Side-chain replacements in a minibinder for a GyrI-like protein

The target was a GyrI-like domain-containing protein from Bacteroidales, possibly one domain of a longer chain. Its site comprised a helical stretch, the loop following it, and nearby strand and loop residues.

Target sequence: MNKKIEIKEMPAMNLVYCRHMGDFSKIGEAYGKLMQWAGPRGLLNHPYLKTVTVYHDDPNVTKIENVRQSACITVDNPVKTEGEFGNLTIPAGKYVVGSFEIDATQFTDSWNSVCVWLSESGYQPDDRNSYELYHNNHEEHPEKKFILDICIPVKPM

The starting design, a 64-residue minibinder: SDEELYEAWLEKVKERVKEVREDPNLSVEFRPFGGFIRVVEVSNNGEEFVLAILEPDVFERLFG

Here is the predicted structure of the unmutated complex.
């Protein structure tokens, strides 16, 4: 498992999300709905669009497989939404950021390693959303690996 | 309906790809994207415009 864990300033992001409750392994269904909804609305057209999975529970308290999630894409400005779709802004600020190159079976261990590092860091979790920021399309990776940042918001102890 | 909107939009995407292929200053690329396929219009100066992000079965139906 390739990793680098450090405290970093992360930028603010405007996101449109599809709500996903329950089975962690089925987040791909939420992303599918999001792409189908977003396409006709012109939200997929810029080449620098990023996908982000936002976590709504504290990963230091709740097992990662039980944390509520939202499947998100980046947008320039909030948009009109309804039903299972909505807007979410991730504020800029300090995060512990673990950078990983991992397969689908390694997500839980990767989150745990970031949480362990944080517990030893002199920082504590902050009351903002944690997220995964994806840097690659894993289907293009020779070993089908995700290149991503795991980001947990922090404040000084 | 949302289904009708989506299907009408898919027809527009298909027509745009046809137009792009007929224009000597443009090209279209199909790129994997997180379990989806991006349909990308590329101009001769390198500027890119993403026409769609499609599930694989939808992509096969449109562009086989």
């Amino acid at each position: 498992m390739n990793k680098k864990i450090e405290i970093k300033e992360m930028p603010a992001m405007n996101l449109v999300y599809c709500r996903h409750m329950g089975d962690f392994s089925k987040i791909g269904e939420a992303y599918g709905k999001l792409m189908q909804w977003a396409g006709p609305r012109g939200l997929l057209n810029h080449p620098y669009l990023k996908t982000v999975t936002v976590y709504h529970d504290d990963p230091n308290v709740t097992k990662i497989e039980n944390v509520r999630q939202s499947a998100c894409i980046t947008v320039d400005n909030p948009v009109k939404t309804e039903g299972e779709f909505g807007n979410l802004t991730i504020p800029a600020g300090k995060y512990v950021v673990g950078s990983f190159e991992i397969d689908a079976t390694q997500f839980t261990d990767s989150w745990n390693s970031v949480c362990v590092w944080l517990s030893e860091s002199g920082y504590q979790p902050d009351d903002r959303n944690s997220y995964e920021l994806y840097h690659n399309n894993h289907e293009e990776h020779p070993e089908k690996k995700f290149i991503l940042d795991i980001c947990i918001p922090v404040k000084p102890m | 309906s949302d289904e009708e909107l989506y299907e009408a939009w898919l027809e527009k995407v298909k027509e745009r790809v046809k137009e792009v292929r007929e224009d000597p200053n443009l090209s279209v690329e199909f790129r994997p994207f997180g379990g989806f396929i991006r349909v990308v219009e590329v101009s001769n100066n390198g500027e890119e415009f993403v026409l769609a992000i499609l599930e694989p079965d939808v992509f096969e139906r449109l562009f086989g």

The structures and changes in binding described here were all computed, and none was measured. Each round modified the current lead, initially the starting design, and was compared with it.

Round 1 put glutamate in place of the binder's Pro32 and alanine in place of Glu48, and the variant was predicted to bind far more weakly. Pro32 had rested against the target's Glu140 and made a backbone hydrogen bond to Asn137, while Glu48 only grazed the target's Pro47. No reliable pose emerged. Repulsion from Glu140 may have contributed, but neither replacement was tested alone.

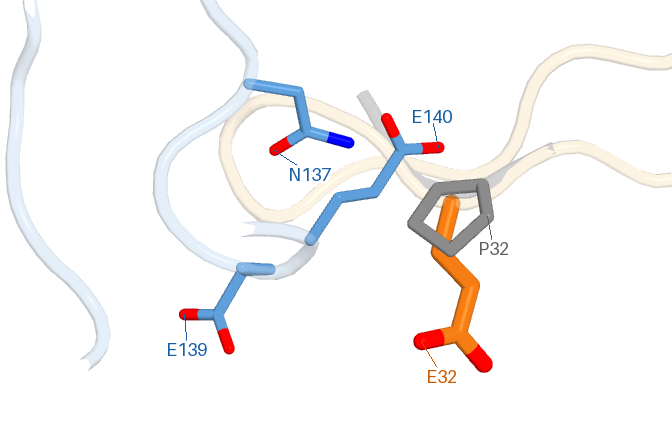
Glutamate in place of Pro32, overlaid on the earlier pose near target Asn137, Glu139 and Glu140, with the old side chain gray, the new one orange and target residues blue. Dashes in these pictures mark polar contacts in a single prediction; the text goes by what most predictions agree on, which may be fewer bonds.

In round 2, asparagine in place of the binder's Tyr6 and histidine in place of Val50 gave much weaker predicted binding. Tyr6, on the first helix, had covered the target's Gln36 and Pro40. Val50, on the third strand, had nestled against the target's Leu44, Asn45 and Pro47, hydrogen bonding to Asn45 through its backbone. Either change could have left the pose uncertain.

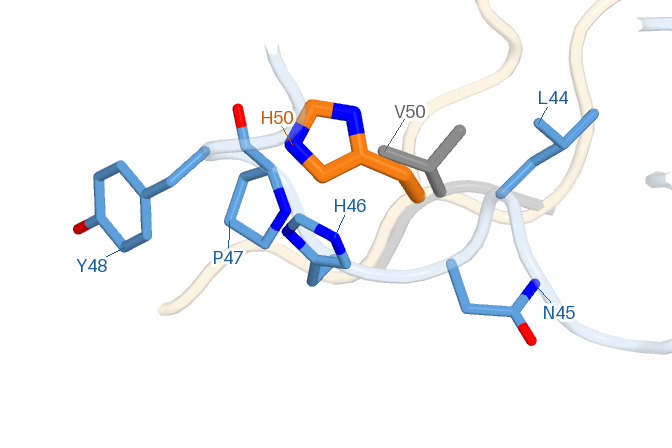
Histidine in place of Val50, overlaid on the earlier pose beside target Leu44 through Tyr48.

Round 3 combined isoleucine in place of the binder's Val20 with glutamate in place of Phe49, and was predicted to bind far more weakly. Val20 had no consistent target contact, whereas Phe49 had lain against the target's Asn45. Trading that ring for a charge was the likelier cause, though no dependable pose showed it.

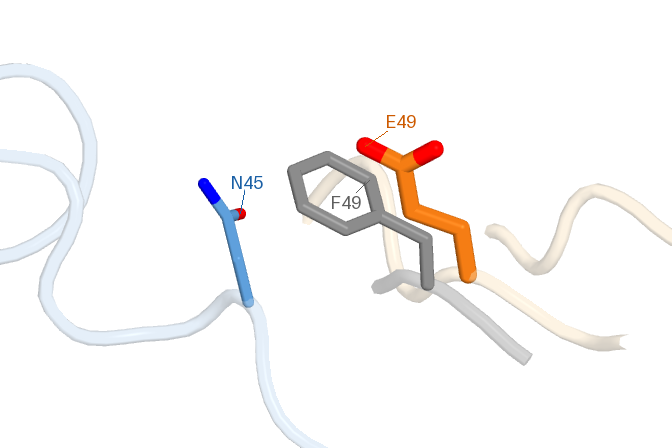
Glutamate in place of Phe49, with target Asn45.

With alanine in place of the binder's Phe36, round 4 was predicted to bind much more weakly. This second-strand ring had packed against Tyr31, Gly32 and Met35 on the target's helix. Glycine leaves room for a flat ring to approach closely, and a methyl group probably could not fill that space. The pose became uncertain.

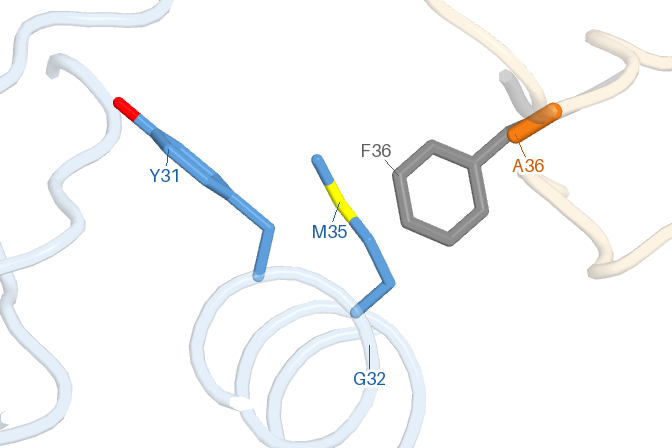
Alanine in place of Phe36, overlaid on the earlier pose by target Tyr31, Gly32 and Met35.

Round 5 put asparagine in place of the binder's Trp9, and predicted binding fell steeply. Tryptophan had covered the target's Gly39 and Pro40 and hydrogen bonded to the Gly39 backbone. Asparagine can also donate a hydrogen bond, but presumably lacked the reach and surface area, and no convincing complex formed.

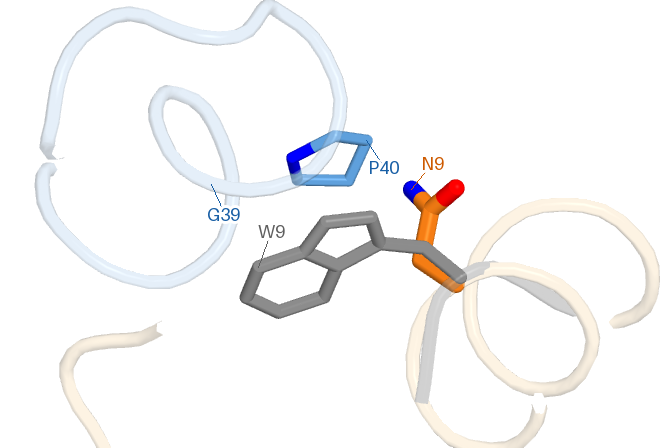
Asparagine in place of Trp9, overlaid on the earlier pose by target Gly39 and Pro40.

Valine in place of the binder's Tyr6 and asparagine in place of Val50 left round 6 predicted to bind far more weakly. The first removed the ring over the target's Pro40, and the second put a larger, polar group by its Leu44 and Asn45. Without a reliable pose, their effects could not be separated.

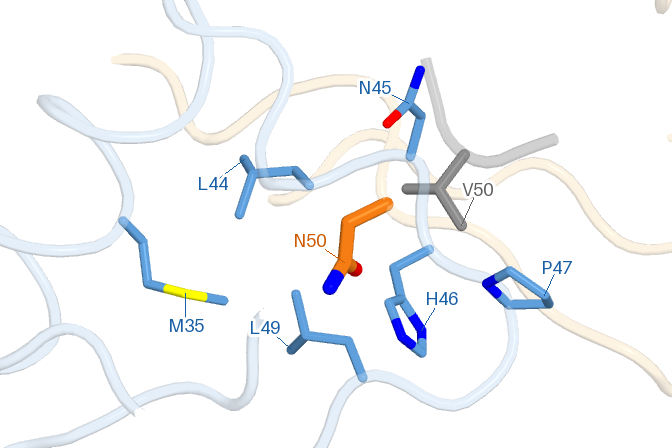
Asparagine in place of Val50, with target Met35, Leu44 through Pro47, and Leu49.

Round 7, leucine in place of the binder's Phe49, was predicted to bind much more weakly and had no settled pose. Since leucine is also hydrophobic, ring shape seemed to matter, either against the target's Asn45 or within the binder's own fold.

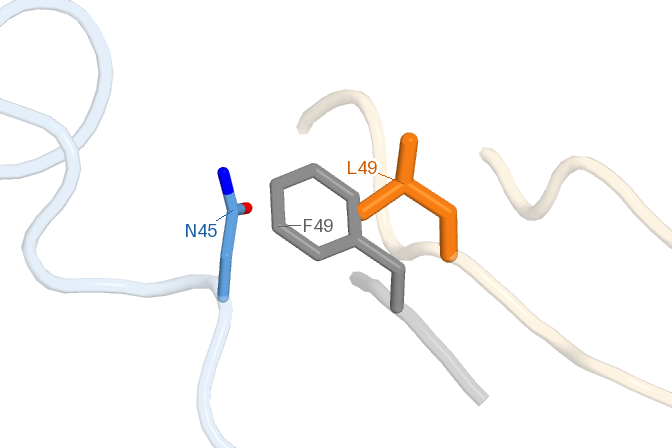
Leucine in place of Phe49, with target Asn45.

For round 8, methionine in place of the binder's Phe49 and isoleucine in place of Glu55 brought a large drop in predicted binding. The loop residue Glu55 had only brushed the target's Gly32. The pose was unresolved, but losing the ring at Asn45 would fit round 7.

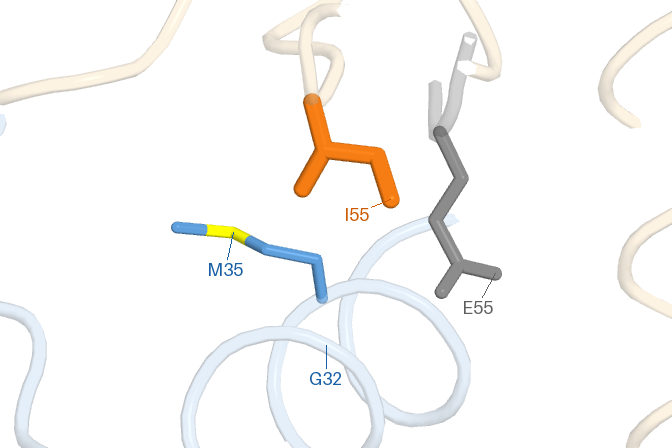
Isoleucine in place of Glu55, with target Gly32 and Met35.

Round 9 had serine in place of the binder's Tyr6 and was predicted to bind far more weakly, without a trustworthy pose. Serine, asparagine and valine were all plausibly too small to cover the target's Gln36 and Pro40 as tyrosine had.

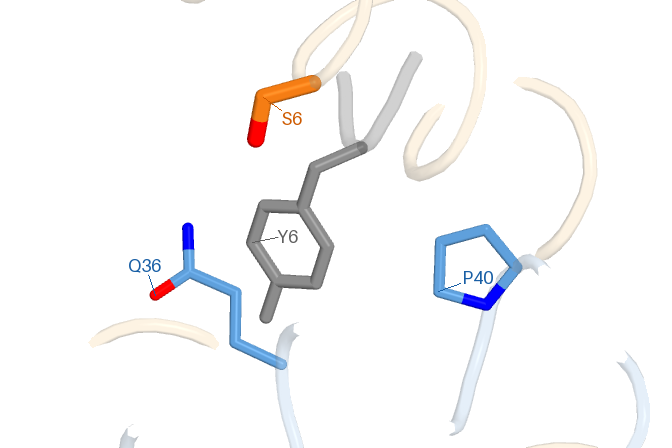
Serine in place of Tyr6, overlaid on the earlier pose by target Gln36 and Pro40.

Round 10 put glutamine in place of the binder's Arg38 and serine in place of Val50, and was predicted to bind more tightly. Arg38 had skimmed the target's Pro47, and glutamine made no lasting contact. Ser50 gave up valine's packing on the target's Leu44 and Pro47, but kept the bonds to Asn45 and added a hydrogen bond to the Leu44 backbone. A small hydroxyl may suit this loop better than the bulkier histidine or asparagine, although neither replacement was isolated. The pair entered the current lead.

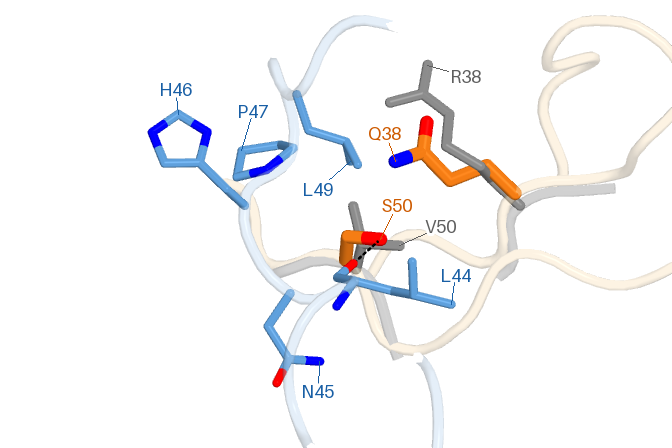
Serine in place of Val50 and glutamine in place of Arg38, with target Leu44 through Pro47 and Leu49.

In round 11, proline in place of the binder's Asp2 and leucine in place of Phe36 were predicted to weaken binding greatly. Asp2 had formed a salt bridge with the target's Arg41, despite lying near the like-charged Glu82. Proline cannot make that bridge, and leucine offers no flat face to the target's Gly32. Either might explain the lack of a dependable pose.

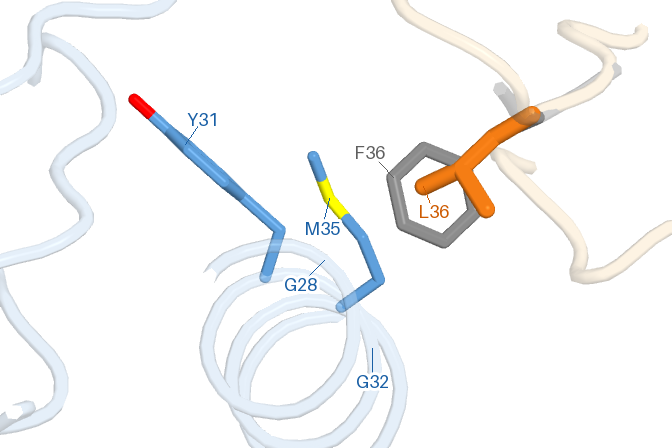
Leucine in place of Phe36, overlaid on the earlier pose by target Gly28, Tyr31, Gly32 and Met35.

With asparagine in place of the binder's Gly34 and glycine in place of Ala52, round 12 was predicted to bind more tightly. At loop position 34, a backbone hydrogen bond to the target's Asn137 gave way to a hydrogen bond with its Thr51. Gly52 lightly touched the target's Leu44, where alanine had made no steady contact, and the binder's Glu55 gained a hydrogen bond to the target's Gln36. The binder may have settled differently, with credit belonging to either replacement or both. Both were carried forward.

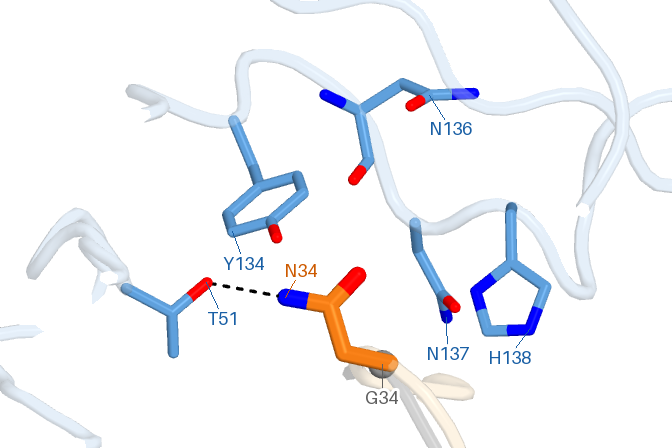
Asparagine in place of Gly34, with target Thr51, Tyr134, Asn136, Asn137 and His138.

Round 13 restored arginine in place of the binder's Gln38 and put glutamate in place of Phe49, giving far weaker predicted binding. Glutamine had been grazing the target's His46, Pro47 and Leu49, and arginine hydrogen bonded to the Pro47 backbone. However, Glu49 lost the packing on the target's Asn45. The binder's Glu48 also lost the target's Pro47 and Tyr48, and Ile53 lost its Leu49, though Glu55 gained packing on Gln36. The missing ring may have loosened the third strand.

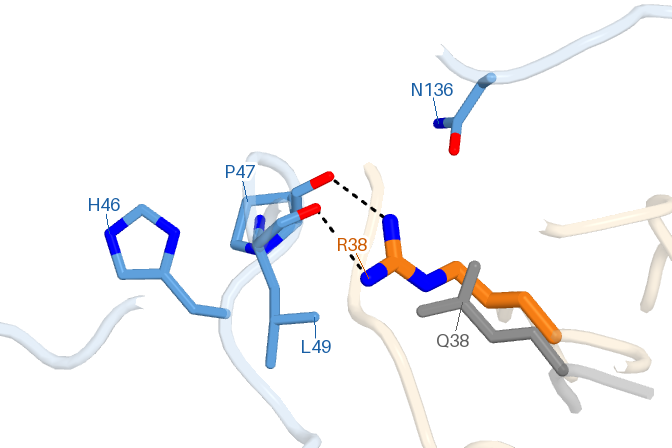
Arginine in place of Gln38, with target His46, Pro47, Leu49 and Asn136.

Tyrosine in place of the binder's Phe36 made round 14 a design predicted to bind much more weakly. It hydrogen bonded to the target's Gly32 backbone and still packed there, but lost Tyr31 and Met35. Accommodating the hydroxyl probably displaced the ring, costing more than the new bond returned.

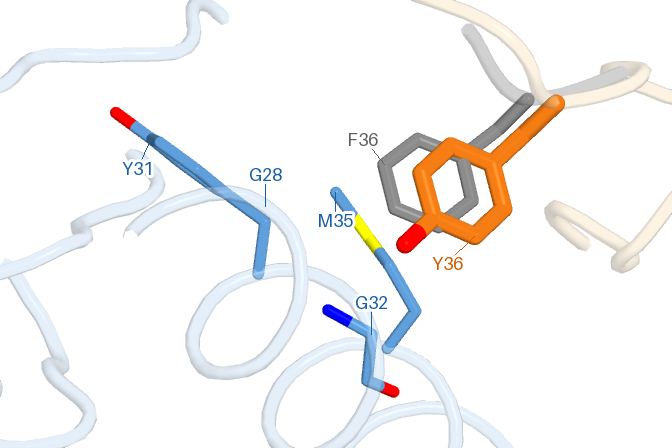
Tyrosine in place of Phe36, with target Gly28, Tyr31, Gly32 and Met35.

Round 15, alanine in place of the binder's Gly35, was predicted to bind about as tightly as before. This loop glycine had only brushed the target's Asn137 and Glu139, and alanine held no steady contact, so little seemed at stake. Glycine stayed.

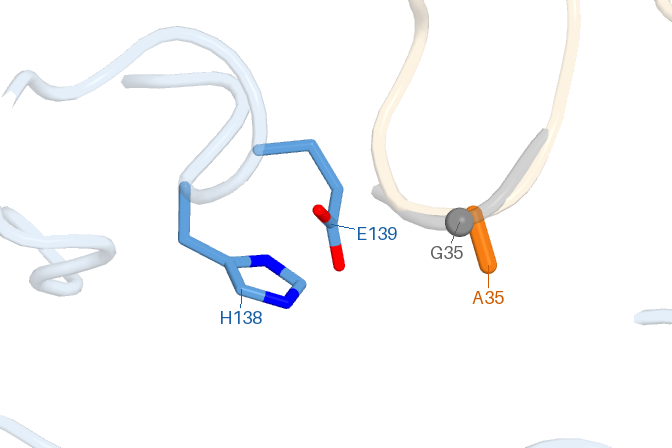
Alanine in place of Gly35, with target His138 and Glu139.

Round 16 paired glutamine in place of the binder's Pro32 with lysine in place of Phe36, and was predicted to bind far more weakly. Proline had leaned on the target's Glu140, and no reliable pose remained. A charged chain probably suited the target's Tyr31 and Met35 poorly, leaving glutamine's share unknown.

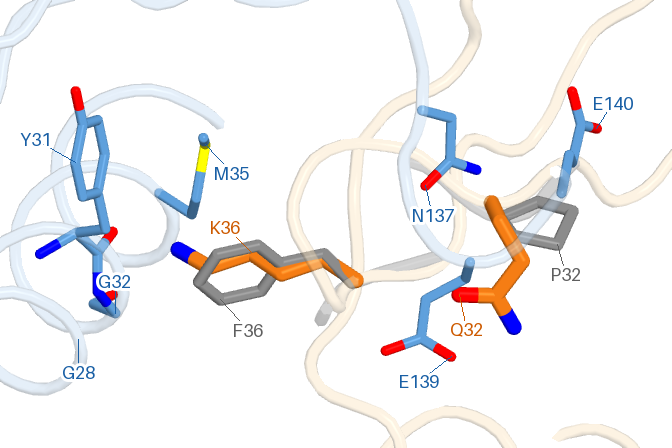
Lysine in place of Phe36 and glutamine in place of Pro32, overlaid on the earlier pose by target Gly28, Tyr31, Gly32, Met35, Asn137, Glu139 and Glu140.

Histidine in place of the binder's Asn34 and leucine in place of Ser50 sharply weakened predicted binding in round 17. The original residues had hydrogen bonded to the target's Thr51 and Leu44 backbone, respectively. The pose was uncertain, but leucine lacks a hydroxyl and, like histidine and asparagine at position 50, may have crowded the target's loop.

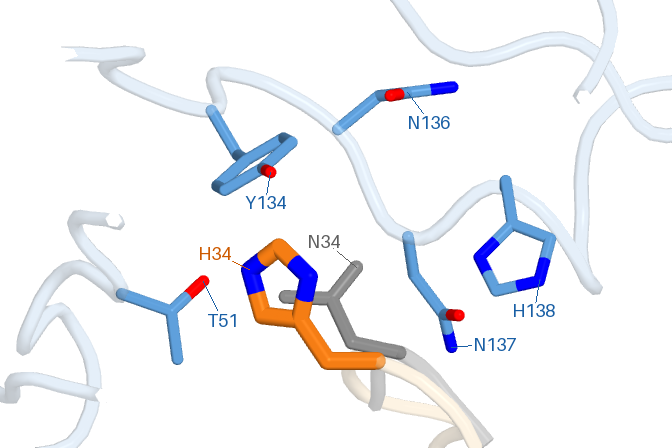
Histidine in place of Asn34, overlaid on the earlier pose by target Thr51, Tyr134, Asn136, Asn137 and His138.

Round 18 put leucine in place of the binder's Phe33, and was predicted to bind more tightly. This first-strand ring had touched the target's Met35, Leu49 and Thr51. Leucine kept Thr51 and otherwise packed against Tyr134, His135 and Asn136. The binder's Trp9 also gained packing on the target's Leu44, and Asn34 on its Tyr134, suggesting that the smaller side chain allowed a snugger fit. Leucine was kept.

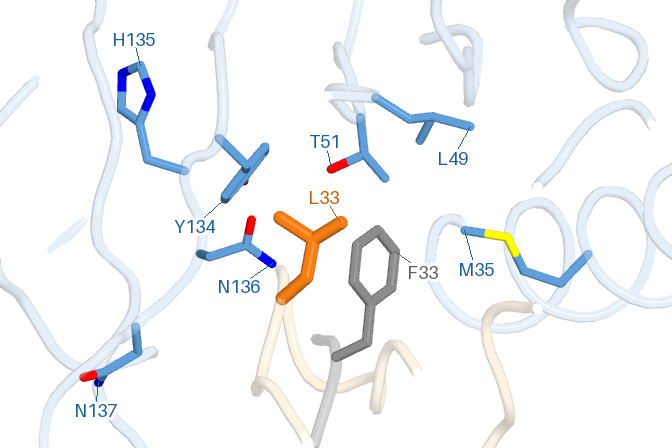
Leucine in place of Phe33, with target Met35, Leu49, Thr51 and Tyr134 through Asn137.

That design was the best overall, carrying Leu33, Asn34, Gln38, Ser50 and Gly52. It had a confidently modelled interface and was predicted to bind far more tightly than the start.

Final sequence: SDEELYEAWLEKVKERVKEVREDPNLSVEFRPLNGFIQVVEVSNNGEEFSLGILEPDVFERLFG

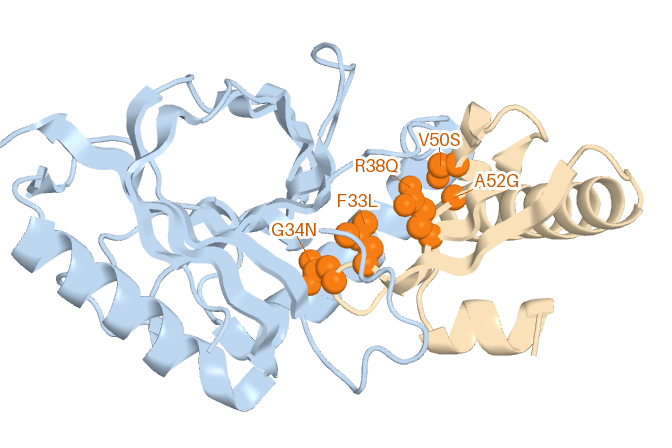
The final complex, with the target pale blue, the binder pale orange and side chains differing from the start as orange spheres.

For this target, the predictions favored aromatic binder residues at four positions: Tyr6 and Trp9 around the target's Pro40, Phe36 against its Tyr31, Gly32 and Met35, and Phe49 on its Asn45. They also favored the more compact Leu33 near the target's Tyr134. With less certainty, because these arrived in pairs, they favored small, polar Ser50 at the target's Leu44 and Asn45, Asn34 at its Thr51, Gln38 bonding to its His46 backbone and Asn136, and Gly52. The binder's Asp2 salt bridge and Ile53 packing completed the helix-side contacts but were never tested alone. The predictions argued against shrinking the four aromatics, adding a hydroxyl to Phe36 and, more tentatively, placing charge at 36 or 49 or bulk at 50.